# Side-chain swaps in a minibinder for Immunity protein 50

The target is Immunity protein 50 from the Telluria group, possibly a single domain of it.

Target sequence: MDERFLNWIEYLDNKAALANPFGGRSPSLDRLHLAQIVIGQAGDFHVSLNFAELPEPSPGRWAENGNDSVQLRLSFFDLNKLSISGAAHEGNLDVAASFGPDGQFKISSNQFNVELRYAYVSAALYPFNSAVFEEPKDWYRR

Starting binder sequence: SREELLEFVRRHLRRLAEGDEPEVQILPLTPEEAEELFREVGIDAEVEDDDDDFGYVVYRATRPNGSVFRIIVYKDR

Backbone model:
């Protein structure tokens, strides 16, 4: 069985948004940089996770535009559970993320953990150039 | 079901419209679904960006209190 076709994009309520750029493959979520967590006014939860490099495959235009990485933004809605524990230190922002059955999502590291259960989840991708990317104020732009 | 998702998103948009914080949220809707829901809820939204390369639309939504939030949707689900 070819596990390169991981399930996590299949959990998304807008899965074509990520399946198309990644050619139907789910990139590994085992080593990401946690860039941002937002708890929205309605109790929704949002997280920005940076890949270290462009996943394979990815759209050729990302590299053609000078991008060497991509940020994954996940938005979770209608939460049943949200648990955030530990401390985030500058050197401890490397995390793993995982989706489980029954609307489970986790972020894990040595000293910082998130666990939640959601009813709906959507995602966006923001390619960026790490050499000039200093401030993520307009992450939805290219 | 899609009906249940759209019913949830309708309620969610009503709650966003009642706030005042500058929010940017990605909703699992097509642009057609988002525009219909904006009309149903009474949200005054305008297209701020329509990106064919990345396949998304950004809506700038103005609340009755004058504050703004943004909704991002992808053209393909």
């Amino acid at each position: 069985m070819d596990e390169r076709f991981l399930n996590w994009i299949e959990y998304l309520d807008n899965k074509a948004a990520l399946a198309n750029p990644f050619g139907g493959r789910s990139p590994s979520l085992d080593r990401l940089h946690l860039a941002q967590i937002v708890i929205g006014q309605a109790g929704d939860f949002h997280v920005s996770l940076n890949f270290a490099e462009l996943p394979e495959p990815s759209p050729g235009r990302w590299a053609e535009n000078g991008n060497d990485s991509v940020q994954l933004r996940l938005s979770f809605f209608d939460l049943n559970k949200l648990s955030i524990s530990g401390a985030a230190h500058e050197g401890n922002l490397d995390v793993a993320a995982s989706f489980g059955p029954d609307g489970q999502f986790k972020i894990s590291s040595n000293q910082f953990n998130v666990e939640l259960r959601y009813a709906y989840v959507s995602a966006a991708l923001y390619p960026f150039n790490s050499a000039v990317f200093e401030e993520p104020k307009d992450w939805y732009r290219r | 079901s899609r009906e249940e998702l759209l019913e949830f998103v309708r309620r969610h948009l009503r709650r966003l419209a009642e706030g005042d914080e500058p929010e940017v949220q990605i909703l699992p809707l097509t642009p057609e679904e988002a525009e219909e829901l904006f009309r149903e809820v009474g949200i005054d939204a305008e297209v701020e960006d329509d990106d064919d390369d990345f396949g998304y639309v950004v809506y700038r939504a103005t609340r009755p209190n004058g504050s703004v939030f943004r909704i991002i949707v992808y053209k393909d689900r």

All structures and binding outcomes here are computed, and none has been measured.

## Val24Met/Ile26Leu/Pro28Asn

Problem: How is Val24Met/Ile26Leu/Pro28Asn predicted to fare against its parent, the starting binder?

Solution: Far worse. In the parent's first strand, Val24 meets target Trp139 and Tyr140, while Ile26 meets target Arg73, Ala124 and Trp139. Pro28, just beyond, rests against target Asp13 and Ser122. Reshaping this stretch may spoil its fit, but the mutant cannot be placed reliably.

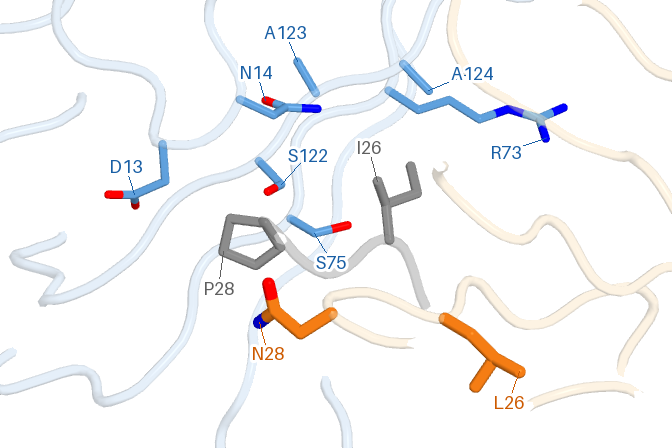
Ile26Leu and Pro28Asn near target Asp13, Arg73, Ser122 and Ala124, with old side chains gray, new ones orange and target residues blue. Each close-up shows one of several predicted models, with close polar atoms joined by dashes; the text counts only contacts that most of the models share.

## Pro28Gly/Tyr74Phe/Asp76Asn

Problem: Does predicted binding get worse or better with Pro28Gly/Tyr74Phe/Asp76Asn?

Solution: Much worse, with no dependable binding arrangement. The binder loses Pro28's ring, the fourth-strand Tyr74 hydroxyl that bonds to target Leu125's backbone, and loop residue Asp76's charge. Proline's rigidity may matter, since both mutants replacing it fare badly, though neither isolates it.

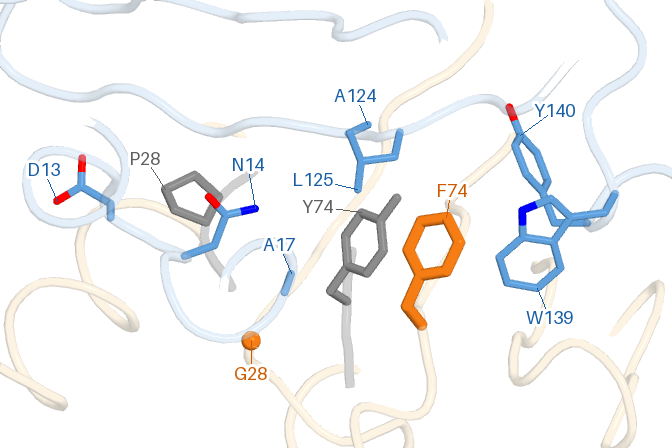
Tyr74Phe and Pro28Gly near target Asp13, Ala17, Ala124 and Leu125.

## Leu27Ala/Arg63Tyr/Arg77His

Problem: Is Leu27Ala/Arg63Tyr/Arg77His expected to damage the interface?

Solution: Yes, binding likely suffers greatly, and the mutant's placement is uncertain. The parent's first-strand Leu27 lies against target Phe77, third-strand Arg63 only grazes target Gln41, and terminal Arg77 bonds backbone to backbone with target Ala16. Shortening leucine plausibly costs hydrophobic contact.

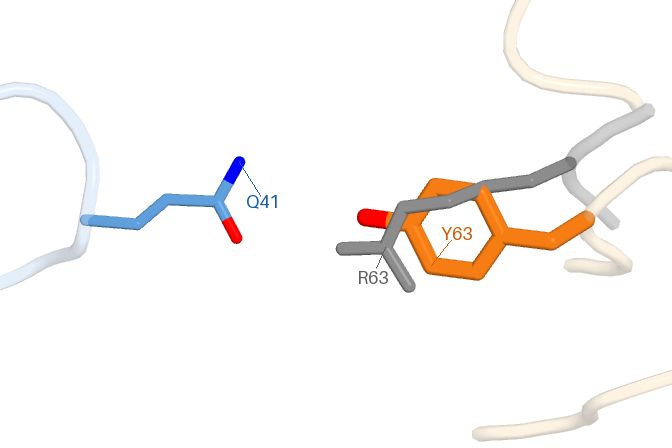
Arg63Tyr, laid onto the parent's pose, near target Gln41.

## Arg15Tyr/Glu23Leu

Problem: How does Arg15Tyr/Glu23Leu compare with the parent in the predictions?

Solution: It fares worse. In the binder's first helix, Tyr15 keeps arginine's contact with target Ala42 and adds a hydrogen bond to target Gln41's backbone. First-strand Glu23 previously bonded to that backbone, whereas Leu23 loses touch with the target. The trade apparently does not pay.

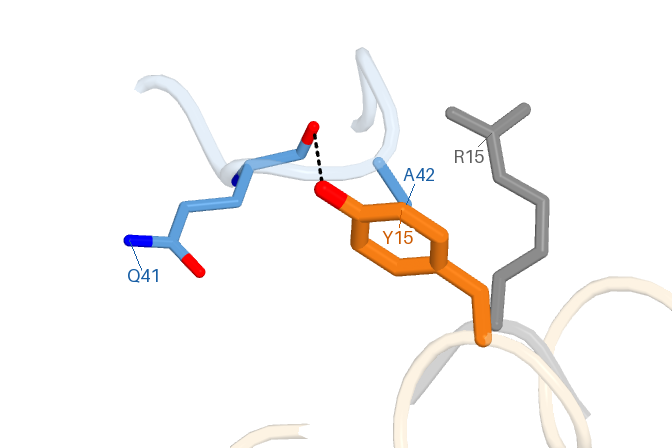
Arg15Tyr near target Gln41 and Ala42.

## Tyr74Phe/Asp76Glu

Problem: Is binding expected to get worse or better with Tyr74Phe/Asp76Glu?

Solution: Better, and this mutant becomes the parent. Binder Phe74 gives up the bond to target Leu125 but stays against target Ala17 and Ala124, small nonpolar partners that suit its ring. The binder's longer Glu76 hydrogen-bonds to target Asn20, which aspartate only brushed. Tyr74Phe alone therefore seems unlikely to explain the earlier setback.

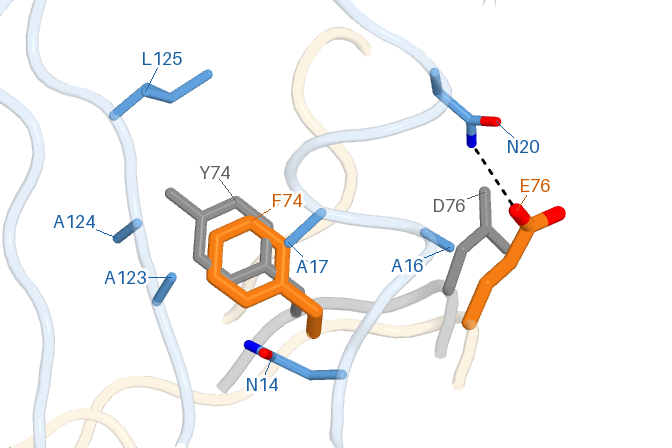
Tyr74Phe and Asp76Glu near target Ala17, Asn20, Ala124 and Leu125.

## Glu4Tyr/His12Glu

Problem: Does Glu4Tyr/His12Glu damage the modelled interface?

Solution: Yes, severely, and no trustworthy complex emerges. In the parent's first helix, Glu4 skims target Tyr120, while His12 sits against target Asp44 and Phe77. Glutamate at 12 removes a ring and brings negative charge toward an aspartate, a plausible source of repulsion.

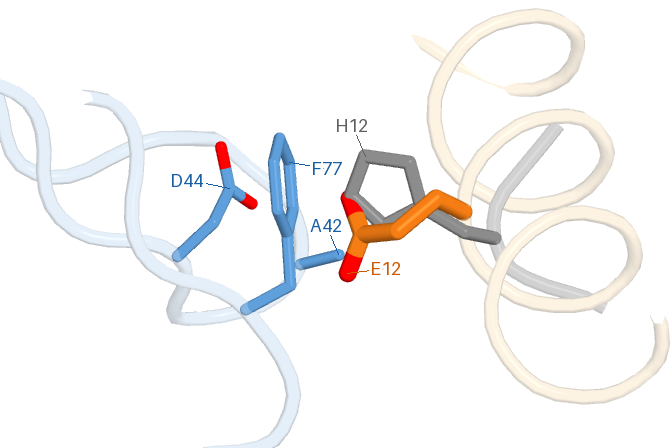
His12Glu, laid onto the parent's pose, near target Asp44 and Phe77.

## His12Arg/Asp20Tyr

Problem: How is His12Arg/Asp20Tyr expected to fare against the parent?

Solution: Far worse. Binder Arg12 forms a salt bridge with target Asp44 but loses histidine's contact with target Phe77, and loop residue Tyr20 finds no lasting partner. The binder shifts, breaking its Glu23 bond to target Gln41 and its Gln25 contacts with target Asp44 and His46. Histidine's compact shape may matter more here than complementary charge.

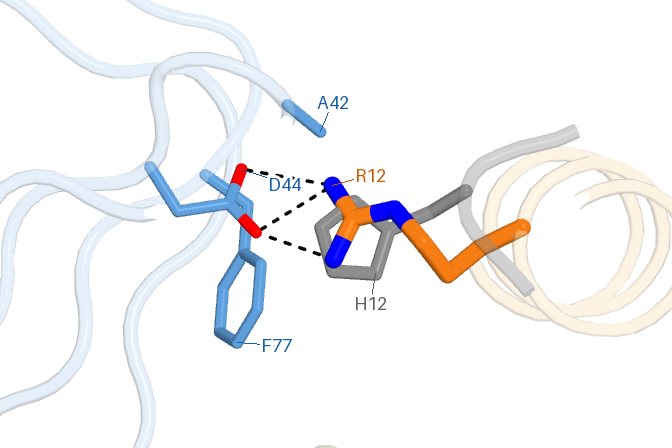
His12Arg near target Ala42, Asp44 and Phe77.

## Ile26Asn/Glu48Asp

Problem: Does Ile26Asn/Glu48Asp make predicted binding worse or better?

Solution: Much worse. Binder Asn26 keeps the backbone bond to target Ser122 and adds one to target Ala123, but loses isoleucine's packing against target Arg73, Ala124, Trp139 and their neighbours. In the binder's second strand, the shorter Asp48 loses glutamate's salt bridge to target Arg141. Either loss could outweigh the new bond.

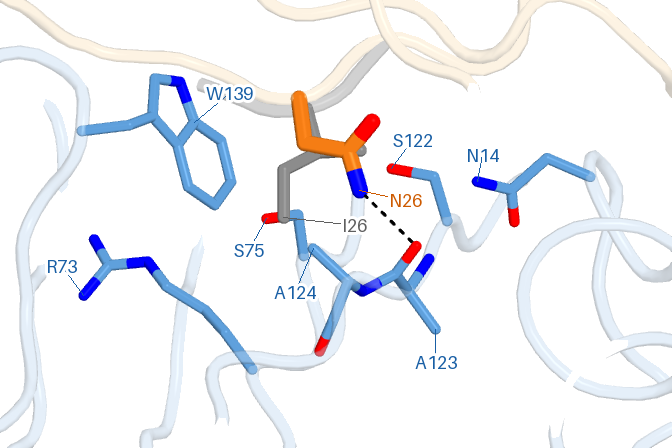
Ile26Asn near target Arg73, Ser122, Ala123, Ala124 and Trp139.

## Phe8Tyr/Val9Phe

Problem: Is Phe8Tyr/Val9Phe predicted to damage the interface?

Solution: No, it likely benefits binding, and both first-helix swaps carry forward. Binder Tyr8 retains contact with target Phe77, Asp78 and Tyr120 and adds a hydrogen bond to Asp78's backbone. Binder Phe9 reaches target Phe77 and Tyr120, which valine did not, plausibly completing an aromatic cluster. Elsewhere, binder Tyr56 engages target Tyr140, while binder Glu23 releases target Gln41.

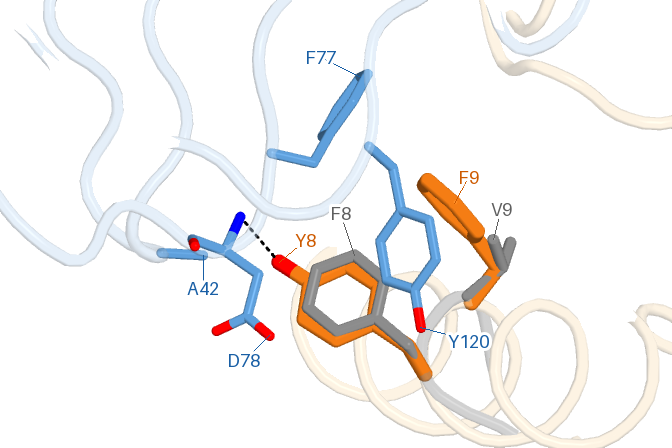
Phe8Tyr and Val9Phe near target Phe77, Asp78 and Tyr120.

## Tyr8Glu/Phe9Tyr/Glu76Arg

Problem: How does Tyr8Glu/Phe9Tyr/Glu76Arg fare against the parent when modelled?

Solution: Far worse, with no credible docking position. Binder Glu8 would put negative charge near target Asp78, Tyr9 would bring a hydroxyl into the aromatic cluster, and Arg76 replaces the partner of target Asn20. Any of these could contribute.

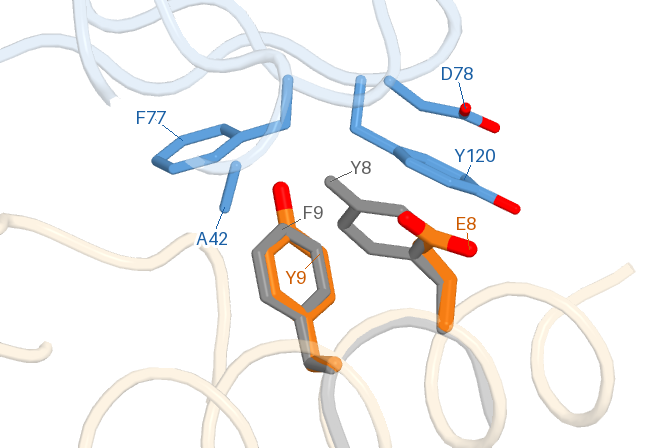
Tyr8Glu and Phe9Tyr, laid onto the parent's pose, near target Phe77, Asp78 and Tyr120.

## Arg2Tyr/Tyr56Met

Problem: Is predicted binding worse or better with Arg2Tyr/Tyr56Met?

Solution: Most likely neither, so the parent stays. The binder's first-helix Arg2 only grazed target Asp13, but third-strand Tyr56 touched target Trp139 and bonded to target Tyr140's backbone. Neither replacement holds a contact. Other rearrangements, including a salt bridge from binder Asp49 to target Arg142, may compensate.

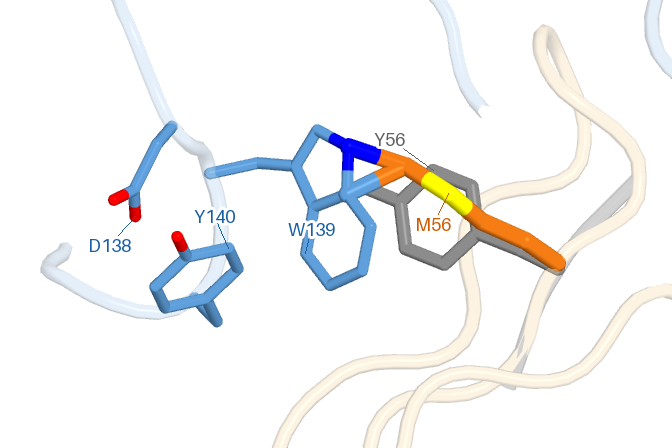
Tyr56Met near target Trp139 and Tyr140.

## Phe9Ile/Leu27Ala/Phe74Tyr

Problem: Would Phe9Ile/Leu27Ala/Phe74Tyr be expected to harm the interface?

Solution: Yes, binding likely suffers badly. Binder Ile9 and Ala27 scarcely reach target Phe77, and Ile9 loses target Tyr120. Binder Tyr74 still meets target Ala17 and Ala124, but lacks phenylalanine's contact with target Trp139. Thinner hydrophobic cover around target Phe77 is a plausible cause, consistent with the earlier Leu27Ala mutant.

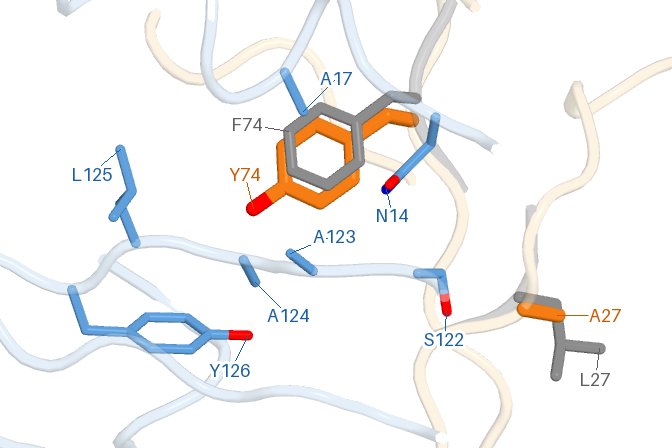
Phe74Tyr and Leu27Ala near target Ala17, Ser122 and Ala124.

## Ile26Val/Asp49Asn

Problem: How is Ile26Val/Asp49Asn predicted to compare with the parent?

Solution: About equally, and it is not kept. Binder Val26 loses target Arg73 but retains target Ala124 and the backbone bond to target Ser122. The binder's second-strand Asn49 only brushes target Tyr140. Unlike leucine or asparagine, valine shares isoleucine's branching next to the backbone, which may suit this strand.

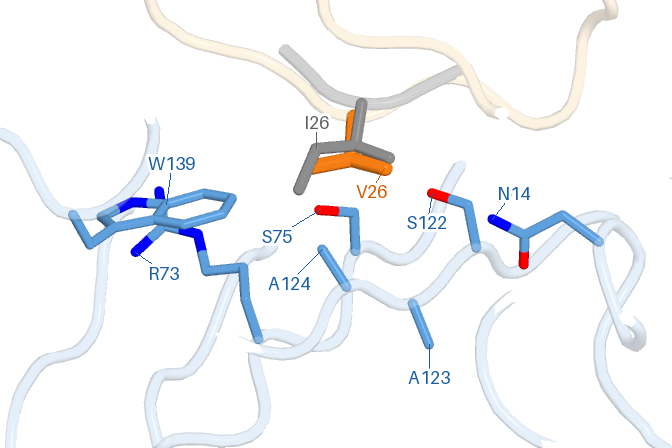
Ile26Val near target Arg73, Ser122 and Ala124.

## Tyr8Ala/Asp53Lys

Problem: Does Tyr8Ala/Asp53Lys weaken or strengthen predicted binding?

Solution: Most likely neither, and the parent stands. Binder Ala8 keeps only target Tyr120, while loop residue Lys53, like aspartate, hardly meets target Arg61. A new salt bridge from binder Arg11 to target Asp78 may offset the lost ring. Position 8 apparently need not be aromatic.

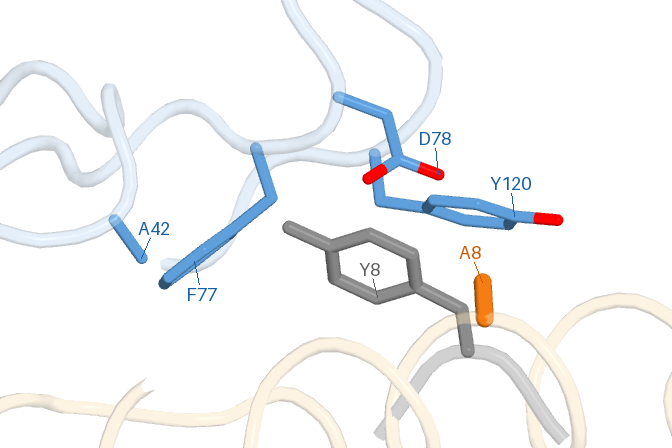
Tyr8Ala near target Phe77, Asp78 and Tyr120.

## Glu4Phe/Val58Ile

Problem: Does Glu4Phe/Val58Ile damage the predicted interface?

Solution: No, binding likely holds, though the parent is retained. Binder Phe4 skims target Tyr120 as glutamate did. The binder's third-strand Ile58 meets target Tyr140 less closely than valine, and its Tyr56 also lets go, apparently at little cost. Tolerance of a ring at 4 casts further suspicion on His12Glu in the earlier pair.

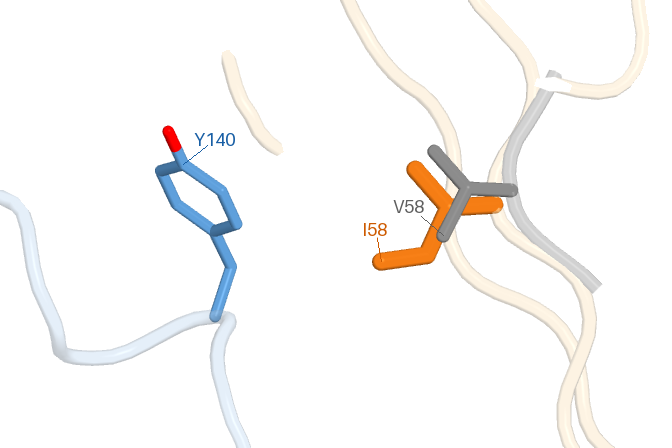
Val58Ile near target Tyr140.

## Ile72Pro/Arg77Lys

Problem: How is Ile72Pro/Arg77Lys expected to perform beside the parent?

Solution: It fares worse. Binder Lys77 preserves the backbone bonds to target Lys15 and Ala16. In the binder's fourth strand, Pro72 keeps target Trp139 but loses isoleucine's contact with target Tyr140. Proline lacks a backbone NH and may disturb the sheet, making it the likelier cause.

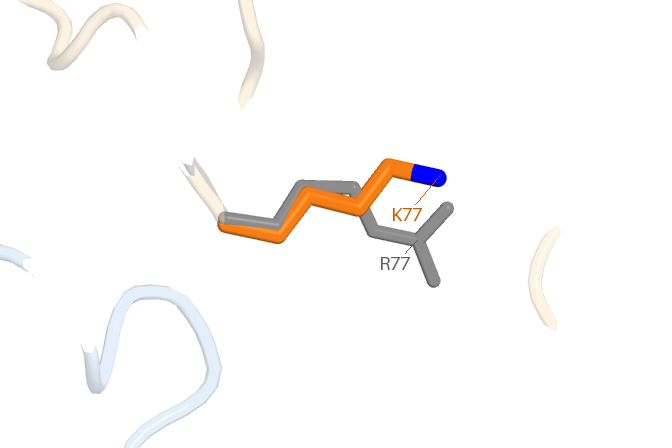
Arg77Lys, with no target residue close enough to be drawn.

## Glu3Lys/Glu7Asp/Ile72Lys

Problem: Does modelled binding get worse or better with Glu3Lys/Glu7Asp/Ile72Lys?

Solution: Better, and all three swaps enter the parent. The binder's first-helix positions 3 and 7 stay clear of the target. Its Lys72 trades hydrophobic packing for hydrogen bonds to target Tyr126 and the backbones of target Tyr140 and Arg142, whose oxygens suit a long, amine-tipped side chain. Binder Asp49 and Tyr56 also engage target Arg141. This network probably explains the gain, although Ile72Lys is never tested alone.

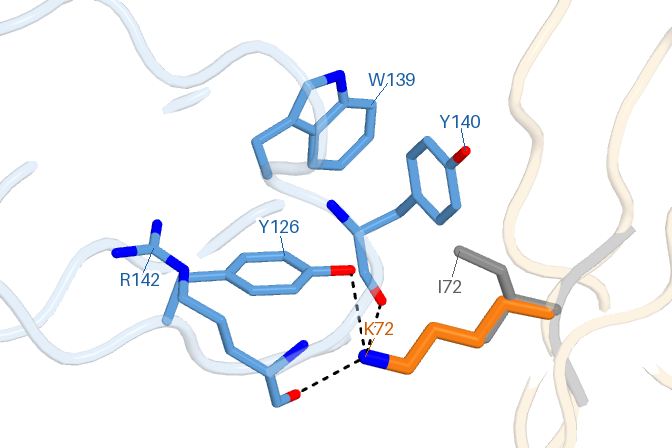
Ile72Lys near target Tyr126, Trp139, Tyr140 and Arg142.

## Asp49Glu/Arg70Thr

Problem: Is Asp49Glu/Arg70Thr predicted to hurt the interface?

Solution: No, binding likely holds, and the parent remains. Binder Glu49 loses aspartate's salt bridge to target Arg141, and fourth-strand Thr70 loses arginine's hydrogen bond and packing with target Tyr140. The contacts do not explain why these losses cost so little.

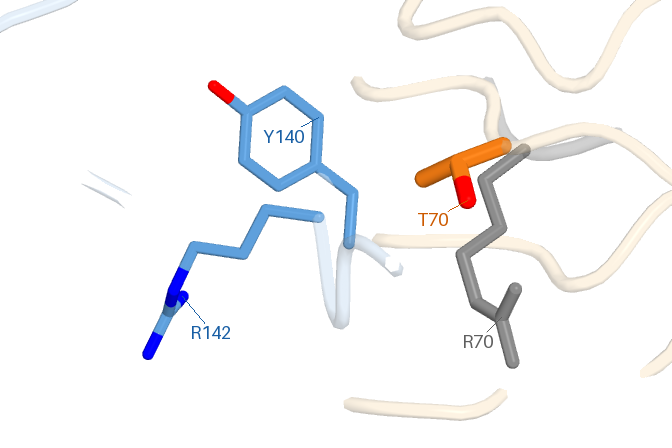
Arg70Thr near target Tyr140 and Arg142.

## What this target wants from a binder

The best design carries Glu3Lys/Glu7Asp/Phe8Tyr/Val9Phe/Ile72Lys/Tyr74Phe/Asp76Glu. It is predicted to bind far better than the starting binder, with a confidently modelled interface.

Final binder sequence: SRKELLDYFRRHLRRLAEGDEPEVQILPLTPEEAEELFREVGIDAEVEDDDDDFGYVVYRATRPNGSVFRIKVFKER

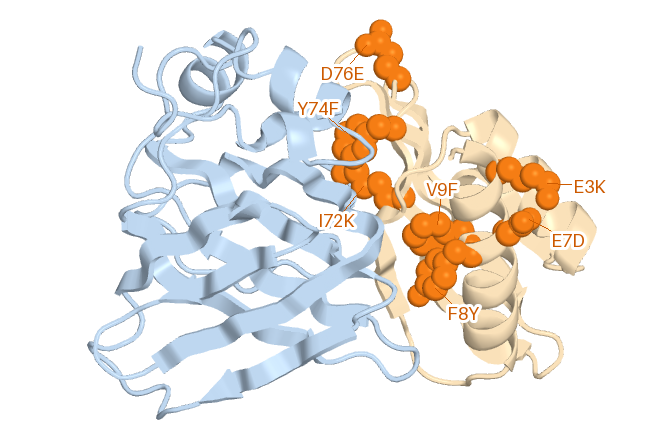
The whole final complex, with the target pale blue, the binder pale orange and side chains that differ from the start as orange spheres.

The predictions favor close packing around target Phe77 and Tyr120, supplied by binder Phe9, His12 and Leu27. They favor isoleucine or valine at binder position 26, bonded through its backbone to target Ser122, with proline at 28. The binder's far end does best with Lys72 reaching the target's terminal loop, Phe74 against target Ala17 and Ala124, and Glu76 bonding to target Asn20. Binder positions 49, 56, 58 and 70 appear more forgiving.

Because swaps always come in groups, these preferences are inferences. The predictions argue against acid at binder position 8, glutamate or arginine at 12, asparagine at 26, alanine at 27, replacing Pro28, and proline at 72. They also favor keeping the central packing intact over trading it for a new hydrogen bond or salt bridge.